Variants of a nanobody against the DNA-binding protein Ner

Target, Ner of the Mu-like prophage FluMu: MSVLEKPKKTAEQDWHRADILAELKKNGWSLRSLAKEGQVSYNTLKTVLDKSYPKMERLVANAIGVPPEVIWAGRFAERNKRPTLQHKY

Starting nanobody, numbered sequentially along its chain: QLQLVESGGGLVQAGGSLRLSCTASGSAYIMGWFRQGPGKEREFVASINSSGTPKYYVDSVKGRFTISRDNAKNTLYLQMNSLKSEDTAVYYCAAQRSVLEPLFPHWGKGTRVTVSS

This is the structural model for those sequences.
Amino acid sequence: MSVLEKPKKTAEQDWHRADILAELKKNGWSLRSLAKEGQVSYNTLKTVLDKSYPKMERLVANAIGVPPEVIWAGRFAERNKRPTLQHKY
Amino acid sequence: QLQLVESGGGLVQAGGSLRLSCTASGSAYIMGWFRQGPGKEREFVASINSSGTPKYYVDSVKGRFTISRDNAKNTLYLQMNSLKSEDTAVYYCAAQRSVLEPLFPHWGKGTRVTVSS
Repeated sequence: MSVLEKPKKTAEQDWHRADILAELKKNGWSLRSLAKEGQVSYNTLKTVLDKSYPKMERLVANAIGVPPEVIWAGRFAERNKRPTLQHKY
Repeated sequence: QLQLVESGGGLVQAGGSLRLSCTASGSAYIMGWFRQGPGKEREFVASINSSGTPKYYVDSVKGRFTISRDNAKNTLYLQMNSLKSEDTAVYYCAAQRSVLEPLFPHWGKGTRVTVSS
């Protein structure tokens, strides 16, 4: 999956975990090295691949260089159905 | 404090081209471009990693805009081709010094691009 691939308009879809890891790797990060830089455990960071975890989502997005709402469009769509503050740049 | 200064904006006919530049006062990790058109919210346009690989383009500019950077000069570029009136906006350079910062905490003052039909 390319960095420019767009989810289908009728389906709000998270990137596949393999694509997340690939984009991190292209930027020089493993989960272990990113966890060390972010001062969290590897296991803590790894949970973002399976579960909604806003703090870890921001760390991954910071490292990839793409907003977390692009990477996890499905997770953000679910959050926006509940009263939450939308992120602005 | 990272300082960012954009240049290269101006008035151009539809179908034309412009190249925006942004000089940073120091090195940056992720850099990107945003824009804000008249009466519109700010839009994320493109981003590029520290090795010069683009990471994002908004759909409306794909195939027309190319983000690039020259790390020796701490300079970010946006080559804008096949410009449309919809591209009229103030364009902002934004940057992140490290993964510990939010994605884009440092911003320039912007450069205005006006595309006339």

Every structure and outcome here was predicted by computation, and none was measured in the laboratory.

Tyr29His + Val99Ile + Leu103Gln was set against the starting design, and the predicted advantage in binding went to the variant, which became the working design. Ile99 kept valine's contacts and also reached target Glu37, while Gln103 hydrogen-bonded to target Asn62 through its side chain, where leucine had used its backbone. His29 gave up tyrosine's bonds to target Trp29 and Ala63. The binder also shifted, losing the salt bridge from its Lys55 to target Glu23, and no single edit could be credited.

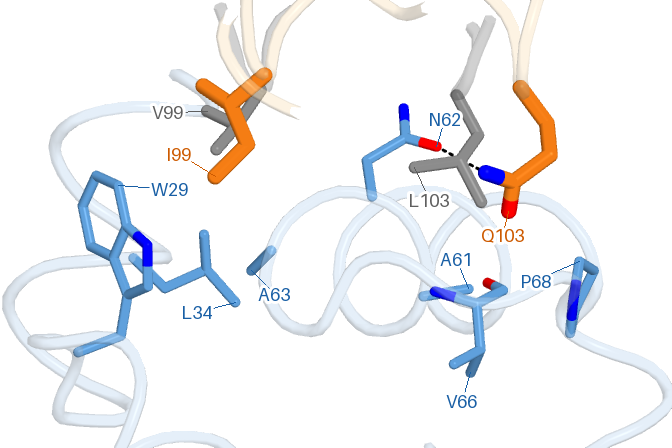
Val99Ile and Leu103Gln near target Trp29, Asn62 and Ala63, with old side chains gray, new ones orange and target residues blue. These views use one predicted model apiece and draw its polar contacts as dashes; only those that persist from model to model count as bonds in the text.

Under Ser50Arg + Gln103Leu, predicted binding was far worse. Ser50 had made no lasting contact, whereas Gln103 had bonded to target Asn62 and rested on target Pro67. The variant could not be placed reliably on the target, leaving no new contacts to interpret.

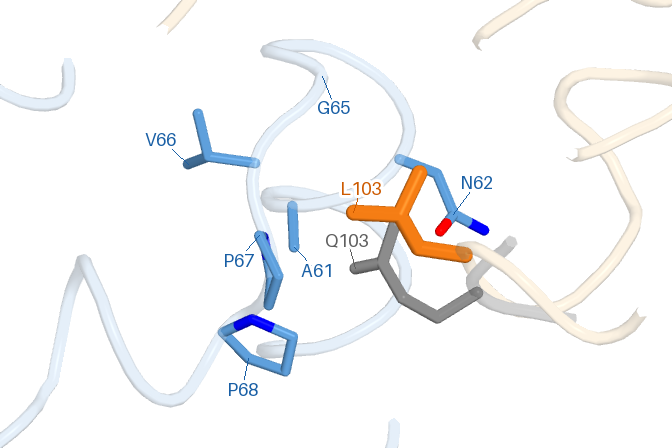
Gln103Leu beside target Asn62, Val66 and Pro67.

The expected effect of Pro54Leu on affinity was detrimental. Leucine lay against target Lys26 and Asn27 as proline had, but binder Asn49 lost its hydrogen bond to target Asn27, and packing on target Ala63 and Gly65 was reduced. Proline's rigid ring may have helped hold the surrounding binder residues in register.

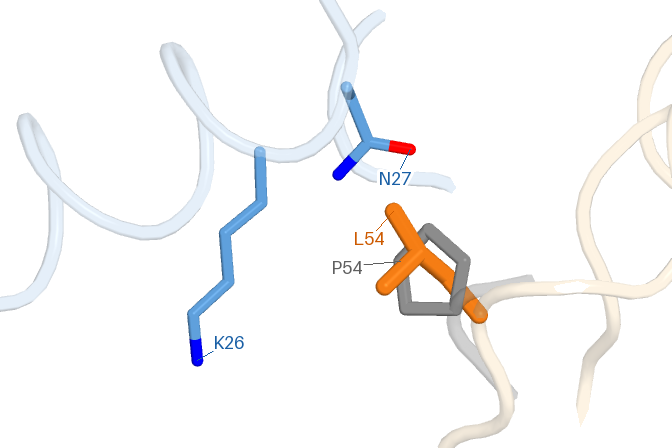
Pro54Leu beside target Lys26 and Asn27.

With Ile99Val, the binder was predicted to hold the target about as tightly as before. Valine kept the backbone bond to target Asn62, covered the same patch around target Trp29 and Ala63, and also met target Leu34 and Leu59. Either branched, nonpolar side chain seemed to suit this site, and the working design kept isoleucine.

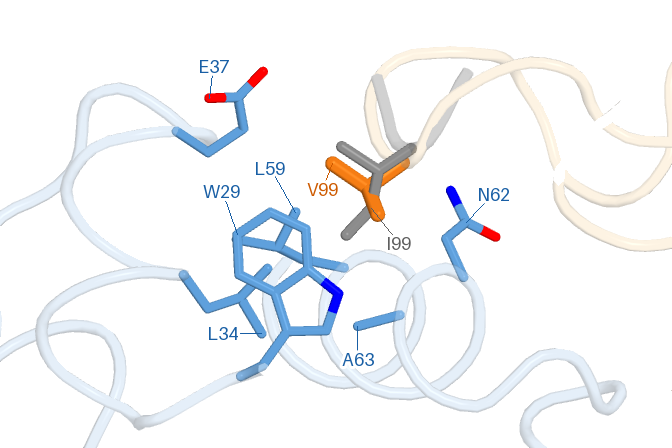
Ile99Val among target Trp29, Leu34, Glu37 and Leu59.

Tyr56Thr appeared strongly detrimental to modelled binding. Tyrosine had lain against target Trp15, Glu23, Ile64 and Val66 while hydrogen-bonding to target Glu23 and Asn27. With threonine, no dependable arrangement of the complex emerged. It also carries a hydroxyl, but probably lacked the reach and broad surface of the ring.

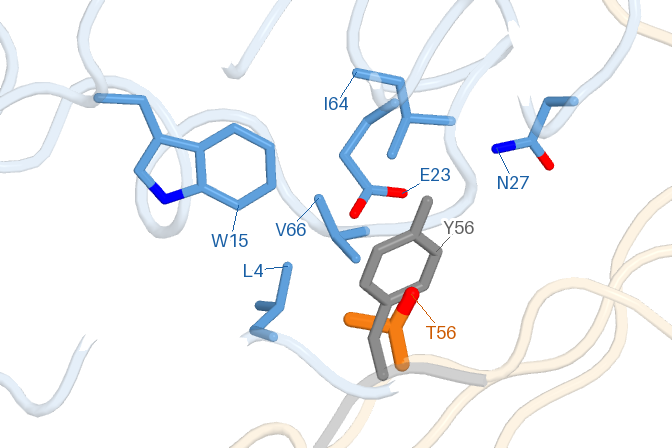
Tyr56Thr near target Trp15, Glu23, Asn27 and Val66.

Gln103Leu alone, compared with the working design, left a large predicted advantage with the working design. The amide that had bonded to target Asn62 was gone, and the binder's placement became uncertain. This edit was therefore enough to cause a loss without Ser50Arg. The starting design had docked with Leu103, however, so the penalty probably depended on the surrounding sequence.

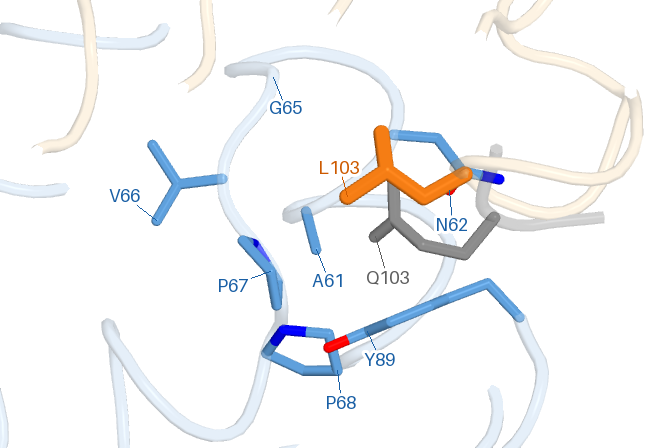
Gln103Leu with target Asn62, Gly65, Pro67 and Pro68.

Under His29Tyr, computed binding was better, and the edit was carried forward. Histidine had found no stable partner, whereas the restored tyrosine hydrogen-bonded to target Trp29 and to the backbone of target Ala63, and packed against that alanine. Its longer, hydroxyl-tipped side chain apparently spanned a gap that histidine could not, outweighing the lost contact between binder Gln103 and target Pro67.

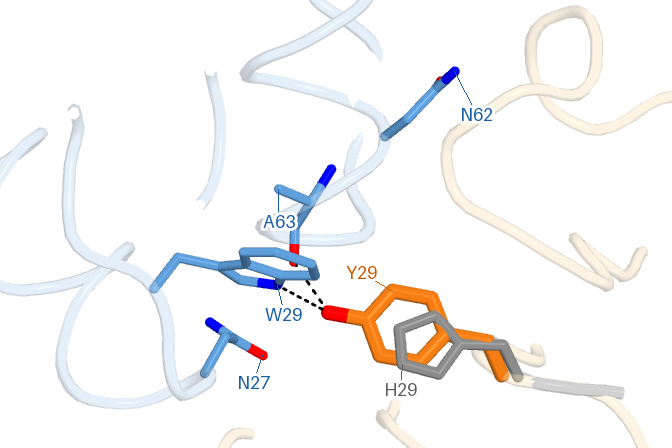
His29Tyr beside target Trp29 and Ala63.

The predicted effect of Ser47Gln on affinity was unfavorable. Glutamine kept serine's hydrogen bond to the backbone of target Gly65, but the binder moved. Although new bonds formed elsewhere, binder Ile30, Phe34 and Phe44 came away from target Gly65, Pro67 and Val66, respectively. Making room for a longer side chain seemed to cost the neighboring packing.

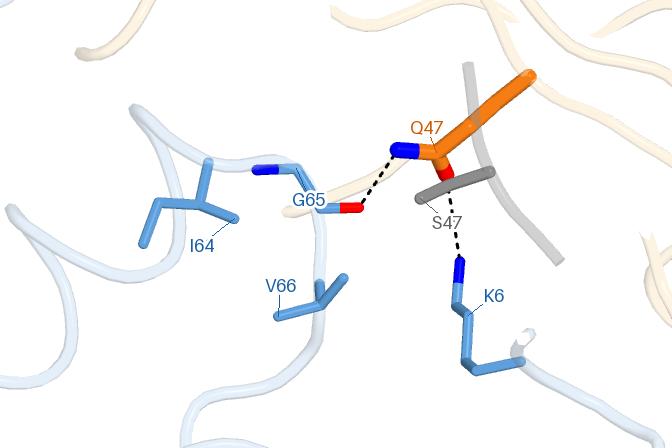
Ser47Gln near target Ile64, Gly65 and Val66.

With Gln96Ile, the binder was predicted to bind more tightly, and this became the working design. Both side chains rested against target Asn62, and binder Leu100 gained a contact with target Gly38. Glutamine had made no hydrogen bond to the target in the preceding design, so a nonpolar group may have supplied the same packing at less cost in shed water.

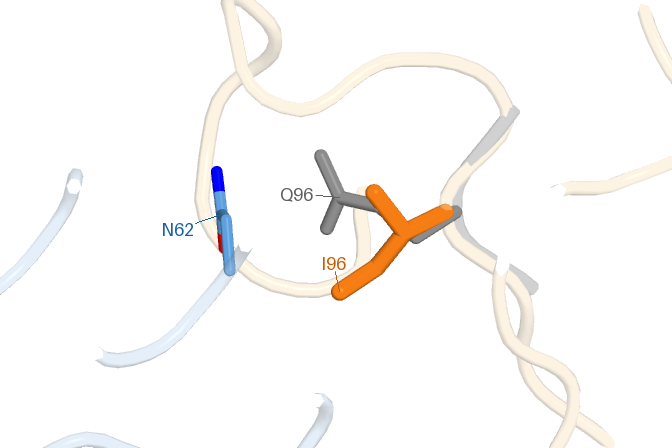
Gln96Ile beside target Asn62.

Tyr29Leu + Ile96Gln + Gln103Leu appeared severely detrimental to predicted binding. It removed the tyrosine bonded to target Trp29 and Ala63, the isoleucine on target Asn62, and the glutamine that by then lay against target Arg58 and Pro68. No trustworthy complex resulted. The damage could not be apportioned, though Gln103Leu had already been costly alone.

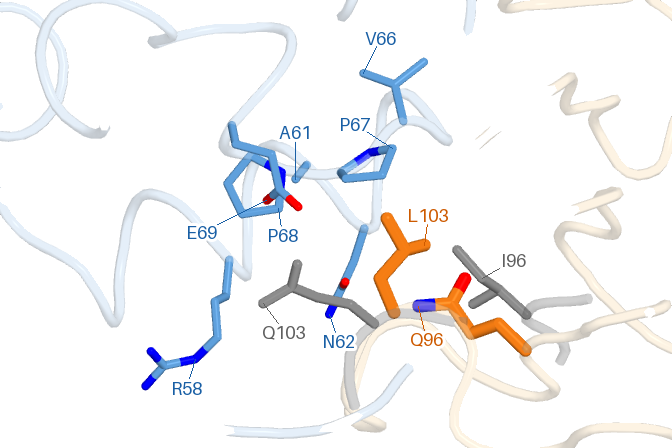
Gln103Leu and Ile96Gln near target Arg58, Asn62 and Pro68.

Between Tyr29Trp + Tyr56Leu and the working design, predicted binding favored the working design by a wide margin. The new tryptophan packed against target Asn27 and Trp29 and bonded to the backbone of target Asn62, but lost tyrosine's hydrogen bonds. Leu56 still touched target Glu23 and Val66, without bonding to Glu23 or Asn27. Bulk apparently could not replace the two hydroxyl-bearing rings, although neither edit was tested alone.

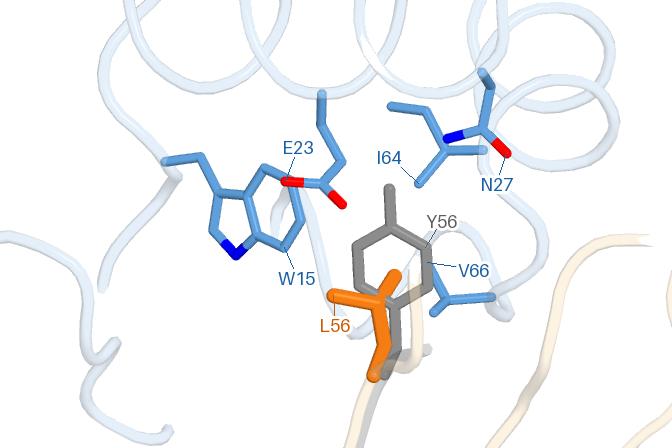
Tyr56Leu near target Glu23, Asn27, Ile64 and Val66.

Under Tyr29Leu + Ile30Val + Phe104His, modelled binding was worse. Leu29 lost the bonds to target Trp29 and Ala63 and only grazed target Asn62. His104 left the target's Gly65, Val66 and Pro67, which phenylalanine had covered. Val30 preserved the contact with target Gly65, making the two aromatic replacements the likelier causes.

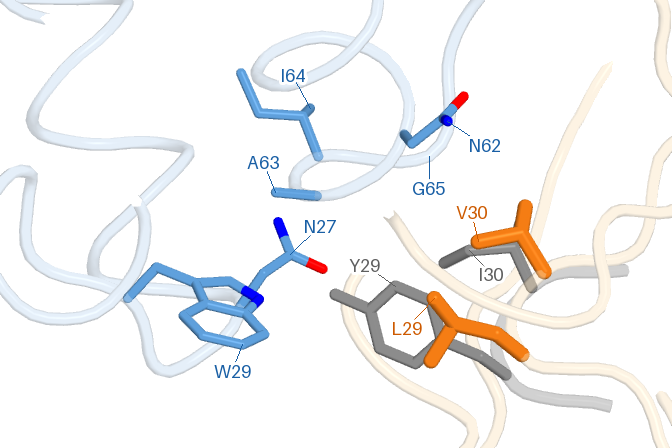
Tyr29Leu and Ile30Val near target Trp29, Asn62, Ala63 and Gly65.

The expected effect of Lys55Thr + Gln103Pro on affinity was beneficial, and both edits entered the working design. Neither lysine nor threonine at binder position 55 engaged the target steadily, and proline lay against target Arg58 and Pro68 just as glutamine had. The contacts did not explain the gain. Proline may have stiffened its loop, but its contribution was not isolated.

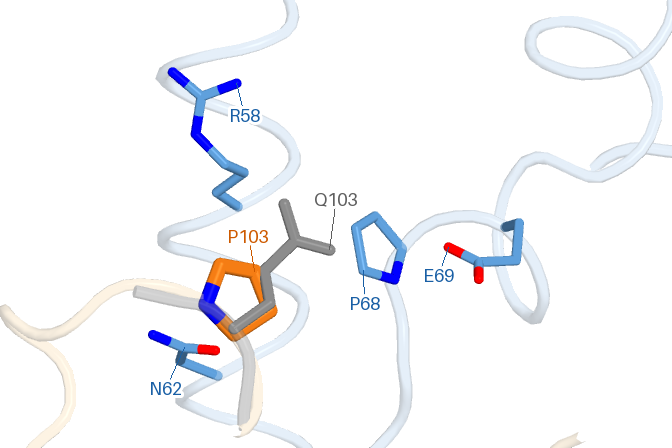
Gln103Pro beside target Arg58 and Pro68.

With Ile30Tyr + Glu101Tyr, the binder was expected to bind far less tightly. Tyr30 kept the contact with target Gly65 and added target Asn62, but position 101 lost its backbone bond to that asparagine. Binder Pro103 also left target Pro68, and binder Phe104 left target Gly65 and Val66. One or both rings probably displaced this loop.

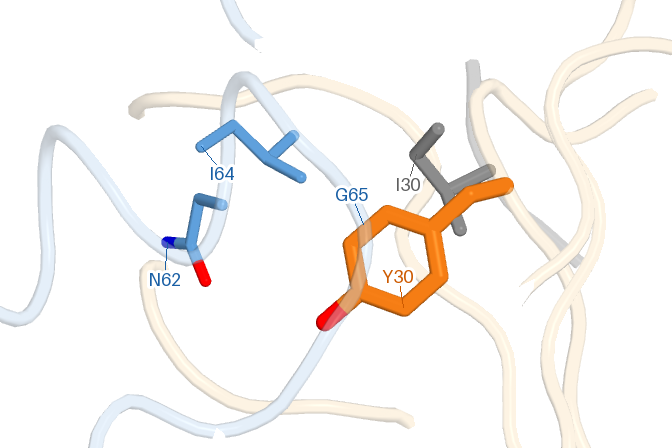
Ile30Tyr near target Asn62, Ile64 and Gly65.

Tyr56Asn appeared detrimental to computed binding. Asparagine touched target Val66 and found a hydrogen bond to the backbone of target Ile64, but gave up tyrosine's bonds to target Glu23 and Asn27 and much of its packing. The new bond seemed only partial compensation.

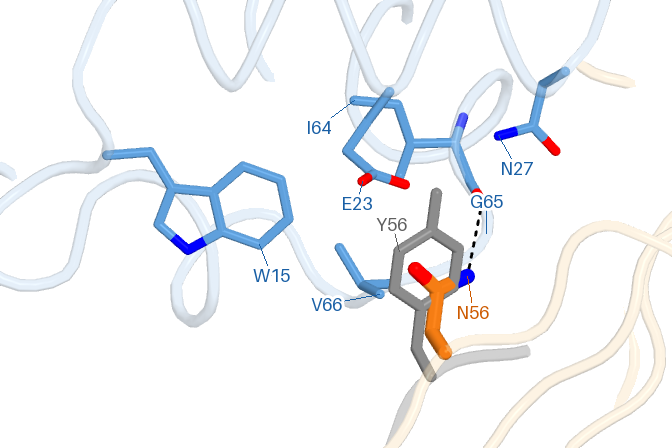
Tyr56Asn with target Glu23, Asn27, Ile64 and Val66.

When Ile99Ser was compared with the working design, the predicted advantage stayed with the working design. Isoleucine had fitted against target Trp29, Glu37, Leu59, Asn62 and Ala63, all of which serine merely brushed. Its backbone bond to target Asn62 disappeared too, although binder Pro102 formed one instead. Serine was probably too small and polar for this largely nonpolar patch.

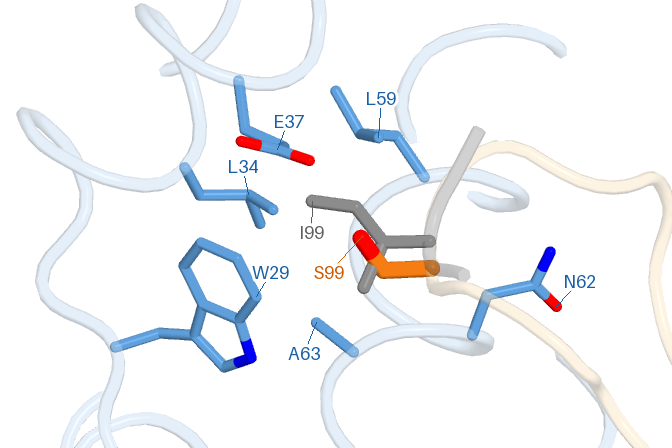
Ile99Ser among target Trp29, Glu37, Leu59, Asn62 and Ala63.

Under Tyr56Val + Ile96Val, predicted binding was much worse. Val56 retained only the contact with target Val66, and Val96 scarcely reached target Asn62. Binder Tyr29 also stopped packing against target Ala63, and binder Pro54 against target Lys26 and Asn27. Earlier variants pointed to the missing Tyr56, but the shortening at position 96 may have contributed.

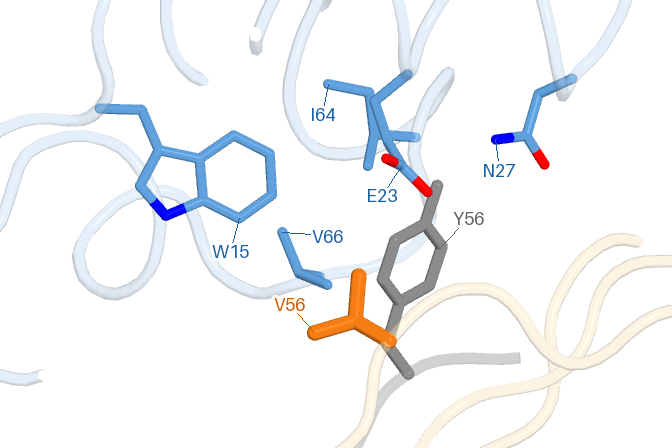
Tyr56Val near target Glu23, Asn27 and Val66.

The computed effect of Asn49Thr + Pro54Val on affinity was detrimental. Thr49 lost asparagine's hydrogen bond to target Asn27, and Val54 kept target Lys26 but no longer reached Asn27. Both edits thus withdrew from the same target residue, which plausibly accounted for the loss.

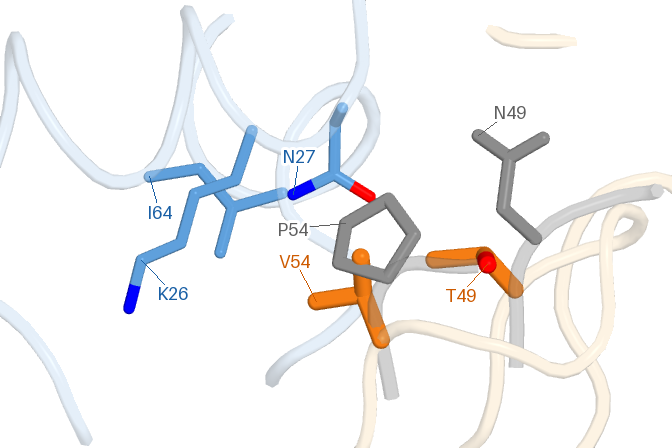
Pro54Val and Asn49Thr near target Lys26, Asn27 and Ile64.

With Ser47Ile, the binder was predicted to hold the target far less tightly. Isoleucine lay against target Gly65, Val66 and Pro67, but had no hydroxyl to bond to the glycine's backbone. The binder shifted, and its Tyr29 lost hold of target Trp29 and Ala63. As with glutamine, a larger residue here seemed to gain some contacts at the expense of the overall fit.

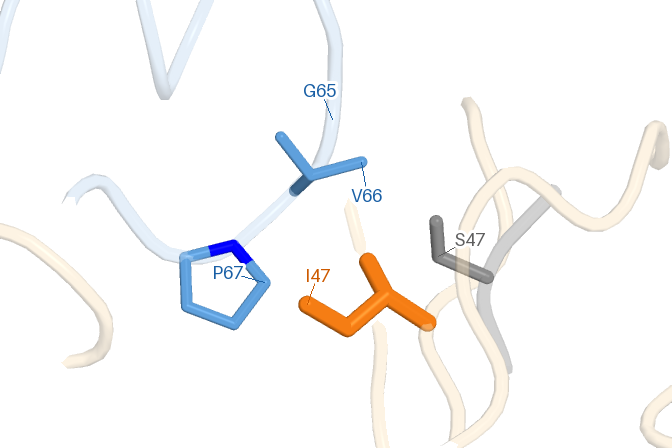
Ser47Ile beside target Gly65, Val66 and Pro67.

The best design overall carried Lys55Thr + Gln96Ile + Val99Ile + Leu103Pro relative to the start. Its interface was modelled with confidence, and its predicted binding was far better than that of the starting design.

Final nanobody: QLQLVESGGGLVQAGGSLRLSCTASGSAYIMGWFRQGPGKEREFVASINSSGTPTYYVDSVKGRFTISRDNAKNTLYLQMNSLKSEDTAVYYCAAIRSILEPPFPHWGKGTRVTVSS

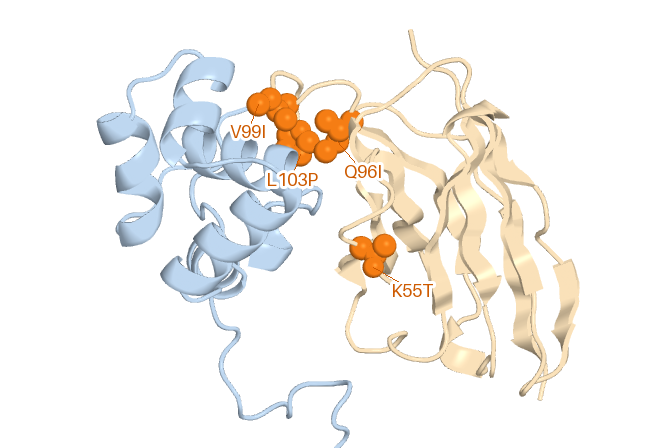
The whole final complex, with the target pale blue, the binder pale orange and side chains that differ from the start as orange spheres.

The predictions favored tyrosine at binder positions 29 and 56, where a ring and a hydroxyl combined packing with hydrogen bonding. The first engaged target Trp29 and Ala63, and the second target Glu23, Asn27, Ile64 and Val66. They also favored branched, nonpolar side chains around target Asn62, with isoleucine at binder position 96 and isoleucine or valine at 99. A small serine at 47 suited the backbone of target Gly65, while binder Asn49 and Pro54 suited target Asn27. Evidence from combined edits supported keeping the backbone bond from binder Glu101 to target Asn62, with binder Pro103 and Phe104 along the target stretch from Gly65 to Pro68.

The predictions disfavored replacing either tyrosine, enlarging binder position 47, putting serine at 99 or leucine at 54, returning leucine to 103, and adding large rings at 30 and 101 together. Extra contacts were no assurance of better predicted binding when they came with the loss of established ones.